# Reading a minibinder's interface with a TrmB family regulator

The surface this binder covers is a long, mostly helical stretch of a TrmB family transcriptional regulator from Methanosarcinaceae. It begins on the helices near the target's N-terminus, follows a long helix where hydrophobic and charged side chains mingle, and ends in the loop beyond. The binder is a 70-residue miniprotein with two helices.

Target sequence: MEYTELVRKLQKLGFTENEAKIYIGLLGLGKATAREIHEFTHVPRPKIYATLRRMSKKKYVEVTGGTPAYFWCIGPEQLTERLRAEFLFSLSEILKELNTAGHGIKFRSGRELTEHKATKSQGSMGSNGL

Starting binder: SRESERNEEKEEMIAVFFDKYVNLFERAKEKLRRARREGAGDAALRAIARILIKIRDDFLREFEELLEQL

All the structures and binding effects described here are computed, and none has been measured. Each mutant is built on the best design so far, called the incumbent, and compared with it. Substitutions are always in the binder.

## 1. What does Phe63Val do?

Result: A large predicted loss. In the starting design, Phe63 sits late in helix 2 and rests against the target's Thr80 and Arg84. With valine there, the calculation finds no reliable placement for the binder. The likely explanation is that valine cannot reach as far as the ring, and its branched shape also suits a helix less well.

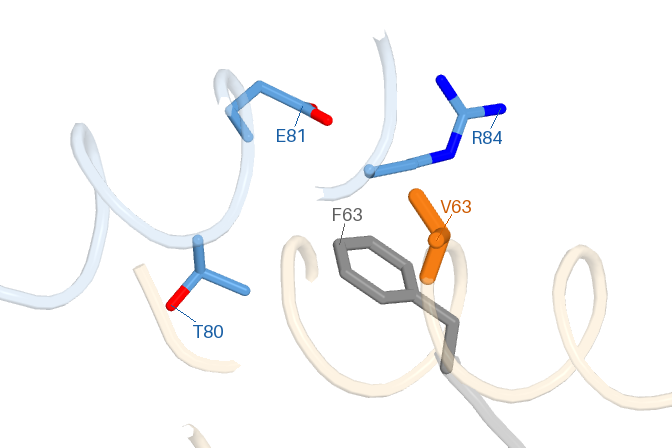
Phe63Val laid onto the earlier design's pose, with the old side chain in gray, the new one in orange and target residues Thr80, Glu81 and Arg84 in blue. Here and below, any dashes link polar atoms that lie close in one sampled model; only those that persist from model to model count as bonds in the text.

## 2. How does Tyr21Lys fare?

Result: Predicted affinity falls sharply. Tyr21, on helix 1, lies against the target's Phe87, and the lysine mutant has no dependable bound structure. A flexible, charged chain is probably a poor replacement for a flat aromatic surface beside that ring.

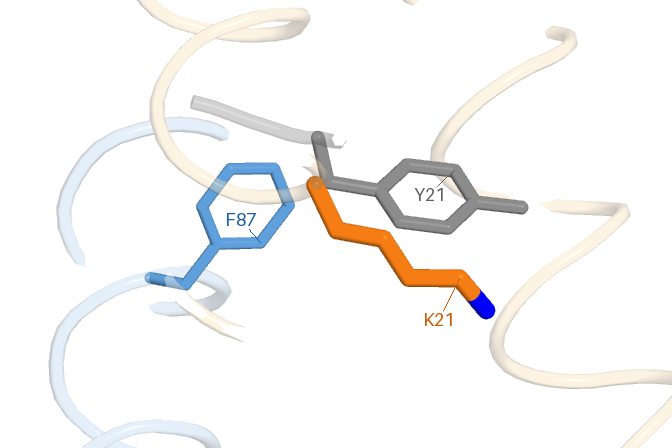
Tyr21Lys laid onto the earlier design's pose, beside target Phe87.

## 3. What happens with Val22Glu?

Result: The calculation strongly disfavors it. Val22, on helix 1, only grazes the target's Lys12, Leu13 and Phe87, yet glutamate leaves the binder's position uncertain. So little contact is at stake that the trouble more likely comes from what is added: a negative charge beside hydrophobic groups, which the nearby lysine apparently cannot offset.

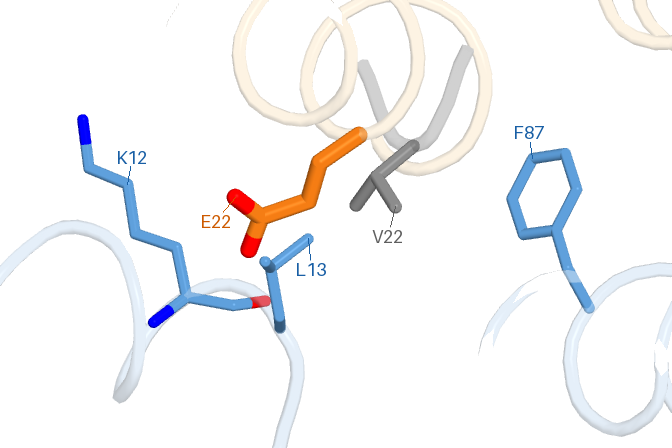
Val22Glu with target residues Lys12, Leu13 and Phe87.

## 4. What is the effect of Phe18Leu?

Result: The predicted loss is large. Phe18 reaches from helix 1 to the target's Leu13, Thr80, Leu83 and Arg84, bridging the N-terminal region and the long helix. The mutant cannot be placed with confidence. Since leucine is also hydrophobic, the site seems to need the size or flat shape of the ring.

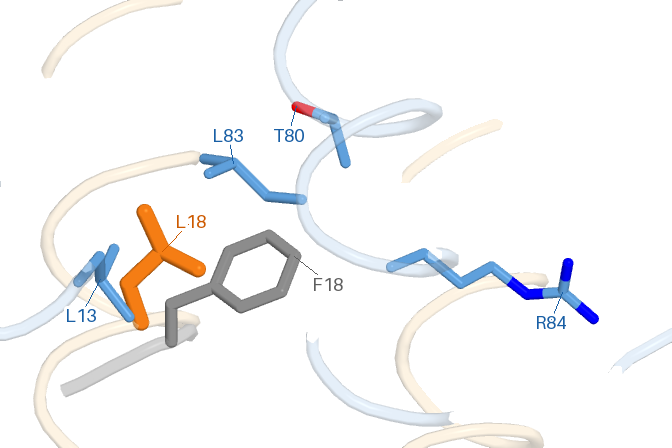
Phe18Leu among target residues Leu13, Thr80, Leu83 and Arg84.

## 5. What does Arg46Glu change?

Result: Predicted affinity holds about level, and the substitution is not kept. Arg46, on helix 2, leans on Ile105 in the target's loop, while glutamate only brushes Ile105 and Met125. The arginine has no salt bridge with the target to lose, which may be why reversing its charge matters so little.

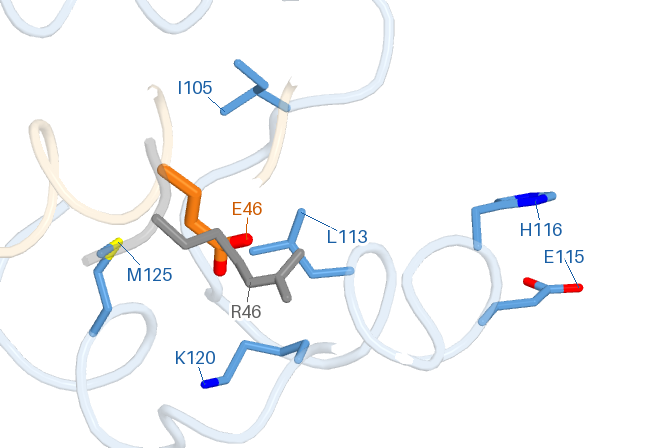
Arg46Glu with target residues including Ile105 and Met125.

## 6. How does Asp42Asn compare?

Result: The calculation has no real preference, so the incumbent stays. Asp42, early in helix 2, skims the target's His103, and asparagine skims Ala101 instead. The binder's Ile53 also loses touch with target Phe107. These loop contacts appear to count for little.

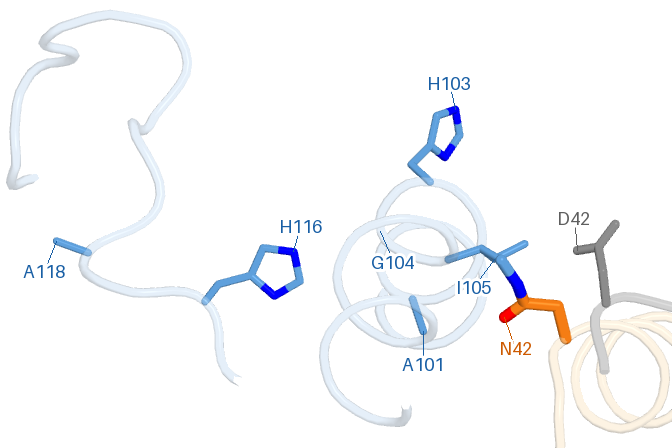
Asp42Asn near target residues including Ala101, His103 and Ile105.

## 7. What comes of Val22Asp?

Result: Predicted affinity drops steeply. Valine's light contact with the target's Lys12, Leu13 and Phe87 gives way to a complex with no trustworthy arrangement. Aspartate is shorter than glutamate but shares its outcome, which points to their common negative charge.

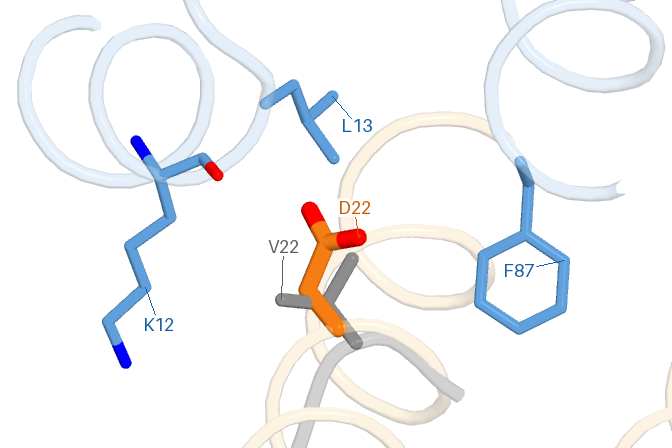
Val22Asp laid onto the earlier design's pose, with target Lys12, Leu13 and Phe87.

## 8. What does Phe59Val do?

Result: This mutant is heavily disfavored by the calculation. Phe59, on helix 2, nestles among the target's Arg84, Phe87 and Leu88, and no convincing pose emerges with valine. The smaller side chain presumably leaves much of this patch uncovered.

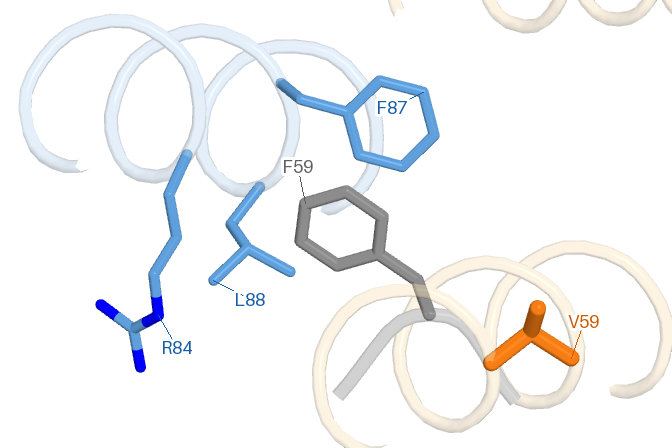
Phe59Val laid onto the earlier design's pose, with target Arg84, Phe87 and Leu88.

## 9. How does Glu11Phe fare?

Result: A predicted gain, and the mutant becomes the incumbent. Glu11, on helix 1, holds a charge against the target's largely nonpolar Leu6, Tyr23 and Leu27. Phenylalanine keeps those neighbors and also reaches Leu10 and Leu79.

Taking a carboxylate away from water is costly, whereas burying a nonpolar ring is favorable, so the better chemical match probably explains the gain. It comes even though the binder's Glu12 loses its hydrogen bond to the backbone of target Met1.

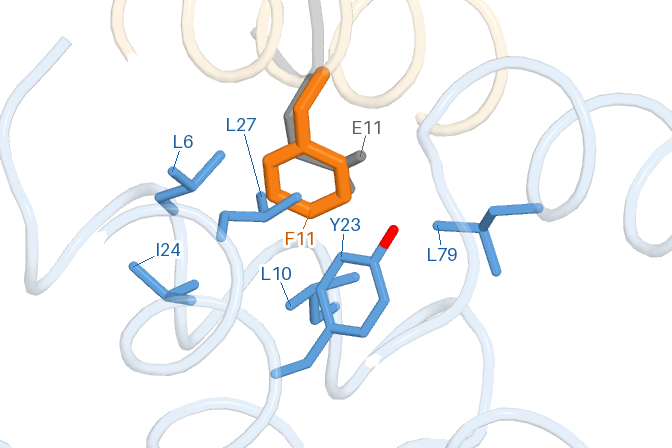
Glu11Phe with target residues Leu6, Leu10, Tyr23, Ile24, Leu27 and Leu79.

## 10. What happens with Phe25Ile?

Result: Predicted affinity falls relative to the new incumbent. Phe25, on helix 1, spans the target's Phe87, Ser90, Leu91 and Ile94, while isoleucine retains only Phe87 and Leu91. Elsewhere, the binder's Ile55 parts from target Phe87 and Leu91, and its Glu12 from Met1. A new contact between binder Arg36 and target Glu97 does not seem to make up for the looser fit.

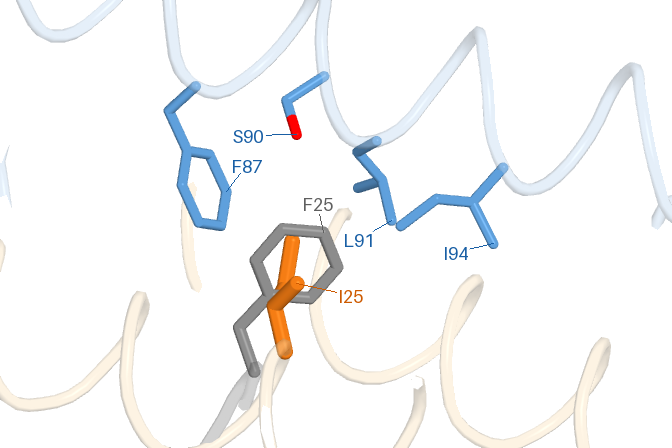
Phe25Ile against target residues Phe87, Ser90, Leu91 and Ile94.

## 11. What is the effect of Val22Asn?

Result: Essentially no predicted change, and valine stays. Asparagine lightly touches the target's Lys12 and Phe87, and nearby contacts reshuffle. Among other shifts, target Lys9 trades its salt bridge with binder Asp19 for one with Glu12, and binder Ile14 and Phe18 leave target Thr80.

Asparagine resembles aspartate but is neutral, which suggests that position 22 tolerates polarity and objects to negative charge. The comparison is imperfect, because the acidic mutants lack Phe11.

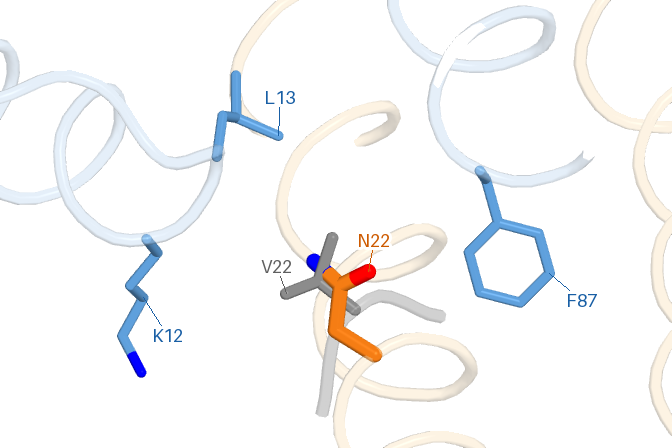
Val22Asn with target residues Lys12, Leu13 and Phe87.

## 12. What does Ile55Asn change?

Result: It brings a large predicted loss. Ile55, on helix 2, sits against the target's Phe87 and Leu91, whereas asparagine makes no lasting contact with the target. The binder's Asp19 also loses its salt bridge to target Lys9, and its Leu45 shifts from target Leu98 to His103. A small polar amide is probably ill suited to covering this hydrophobic part of the long helix.

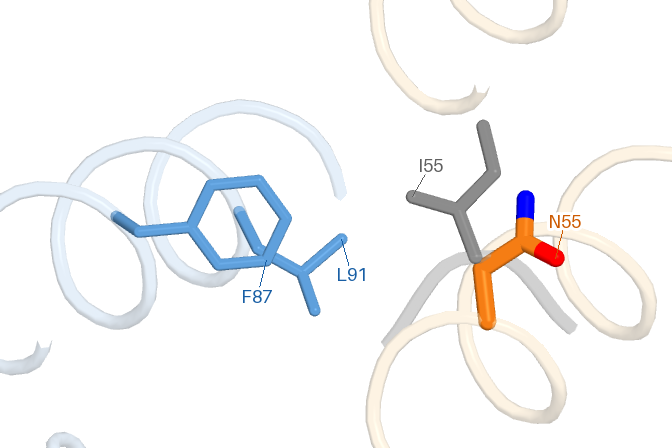
Ile55Asn beside target residues Phe87 and Leu91.

## 13. How does Lys29Tyr compare?

Result: The calculation disfavors it. At this helix 1 position, both lysine and tyrosine lie against the target's Ile94, so the contacts do not explain the difference.

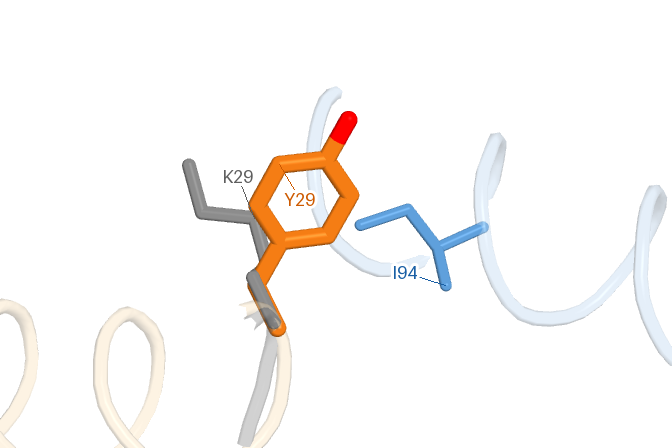
Lys29Tyr beside target Ile94, with the old binder laid onto the new pose.

## 14. What comes of Ala15Val?

Result: Predicted affinity rises, and Val15 joins Phe11 in the incumbent. Ala15, one turn along helix 1 from position 11, touches the target's Lys9. Valine keeps that contact and extends to Leu6, plausibly filling spare room at the edge of the same hydrophobic patch. Farther away, the binder's Leu45 loses contact with target Leu98.

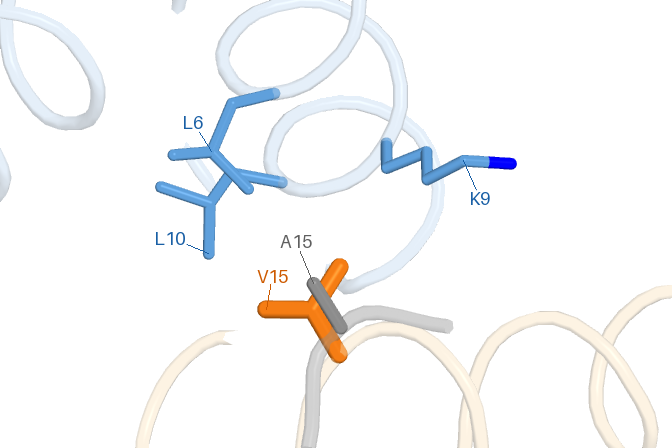
Ala15Val with target residues Leu6, Lys9 and Leu10.

## 15. What does Arg46Glu do in the current incumbent?

Result: The prediction is about even, and arginine stays. Here Arg46 rests on the target's His103, while glutamate rests on Ile105. The binder's Leu45 and Ile53 pick up target Leu98 and Phe107, respectively, with no net benefit. Charge reversal at this position looks neutral in both backgrounds.

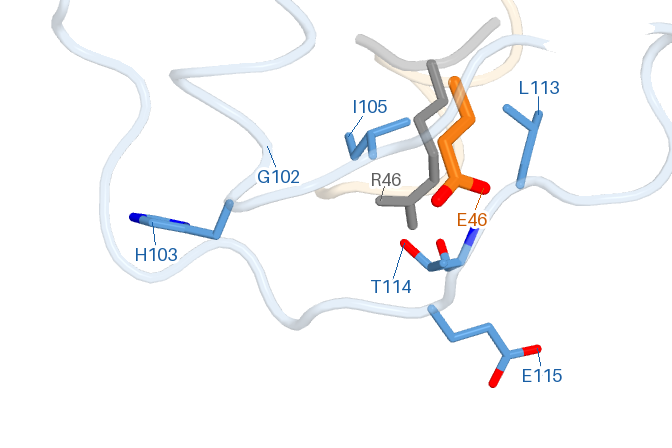
Arg46Glu near target residues including Gly102, His103 and Ile105.

## 16. How does Ile53Arg fare?

Result: Predicted affinity hardly moves, so the incumbent is unchanged. Isoleucine and arginine both meet the target's Leu95 from helix 2. Arginine's hydrocarbon stem may supply that contact while its charged tip stays in water.

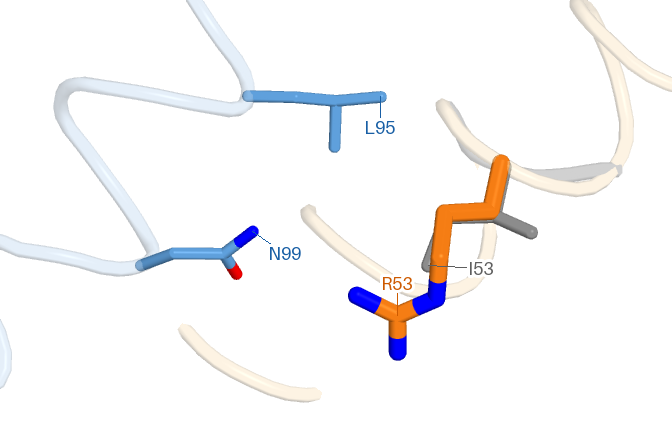
Ile53Arg with target Leu95 and Asn99, the old binder laid onto the new pose.

## 17. What happens with Ile14Pro?

Result: A steep predicted loss. Ile14, on helix 1, contacts the target's Pro76 and Thr80, and the proline mutant has no reliable pose. Proline lacks the backbone hydrogen that a helix uses for hydrogen bonding, so it probably distorts helix 1. This mutant cannot separate that effect from the loss of the isoleucine side chain.

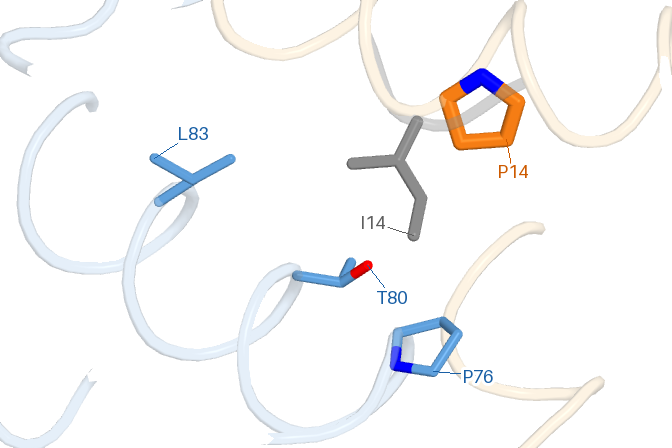
Ile14Pro laid onto the earlier design's pose, with target Pro76, Thr80 and Leu83.

## 18. What is the effect of Phe11Leu?

Result: The calculation favors it, and it becomes the incumbent. Phe11 contacts the target's Leu6, Leu10, Tyr23, Ile24, Leu27 and Leu79, and leucine keeps all but Ile24 and Leu79. Meanwhile, binder Val15 reaches target Leu13, binder Phe25 meets target Leu130, and binder Asp42 forms a hydrogen bond to target His103.

The smaller side chain may let the whole binder settle more comfortably, and leucine also suits helices well. The residue that touches the most is not always the one preferred.

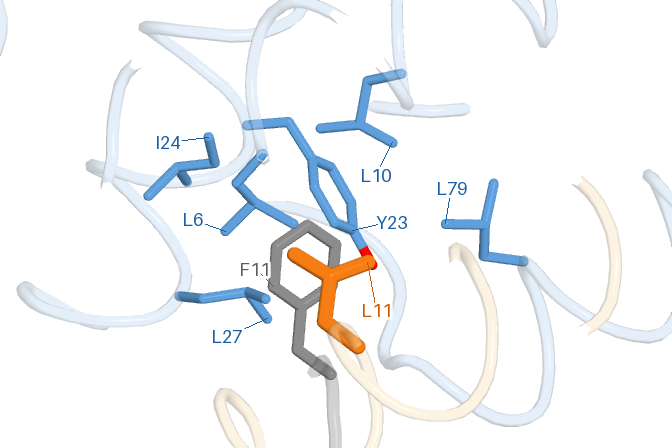
Phe11Leu with target residues Leu6, Leu10, Tyr23, Ile24, Leu27 and Leu79.

## The best design of the series

The overall best carries Glu11Leu/Ala15Val relative to the start. Its predicted gain over that design is large, and its interface is modelled with confidence.

Final binder: SRESERNEEKLEMIVVFFDKYVNLFERAKEKLRRARREGAGDAALRAIARILIKIRDDFLREFEELLEQL

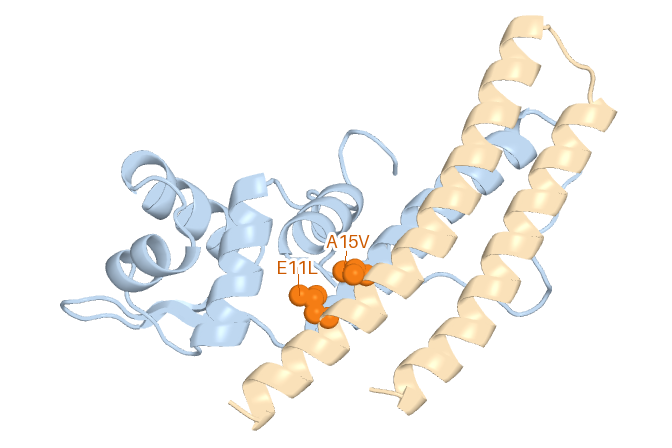
The whole final complex, with the target in pale blue, the binder in pale orange and the Glu11Leu/Ala15Val side chains as orange spheres.

## What this target wants from a binder

The predictions favor an aromatic and hydrophobic face along the target's long helix, from Thr80 to Ile94. The binder's Phe18, Tyr21, Phe25, Ile55, Phe59 and Phe63 supply it, and every smaller or more polar replacement tried at these positions brings a predicted loss.

At the target's N-terminal patch, around Leu6, Leu10, Tyr23 and Leu27, the calculation prefers medium-sized hydrophobic side chains. Binder position 11 does better with leucine than phenylalanine, and better with phenylalanine than glutamate. Position 15 does better with valine than alanine.

Binder positions 42, 46 and 53, near the target's loop, accept the substitutions tried with little predicted effect. The predictions argue against negative charge at position 22, where valine or neutral asparagine serves, as well as against tyrosine in place of Lys29 and proline within helix 1 at position 14.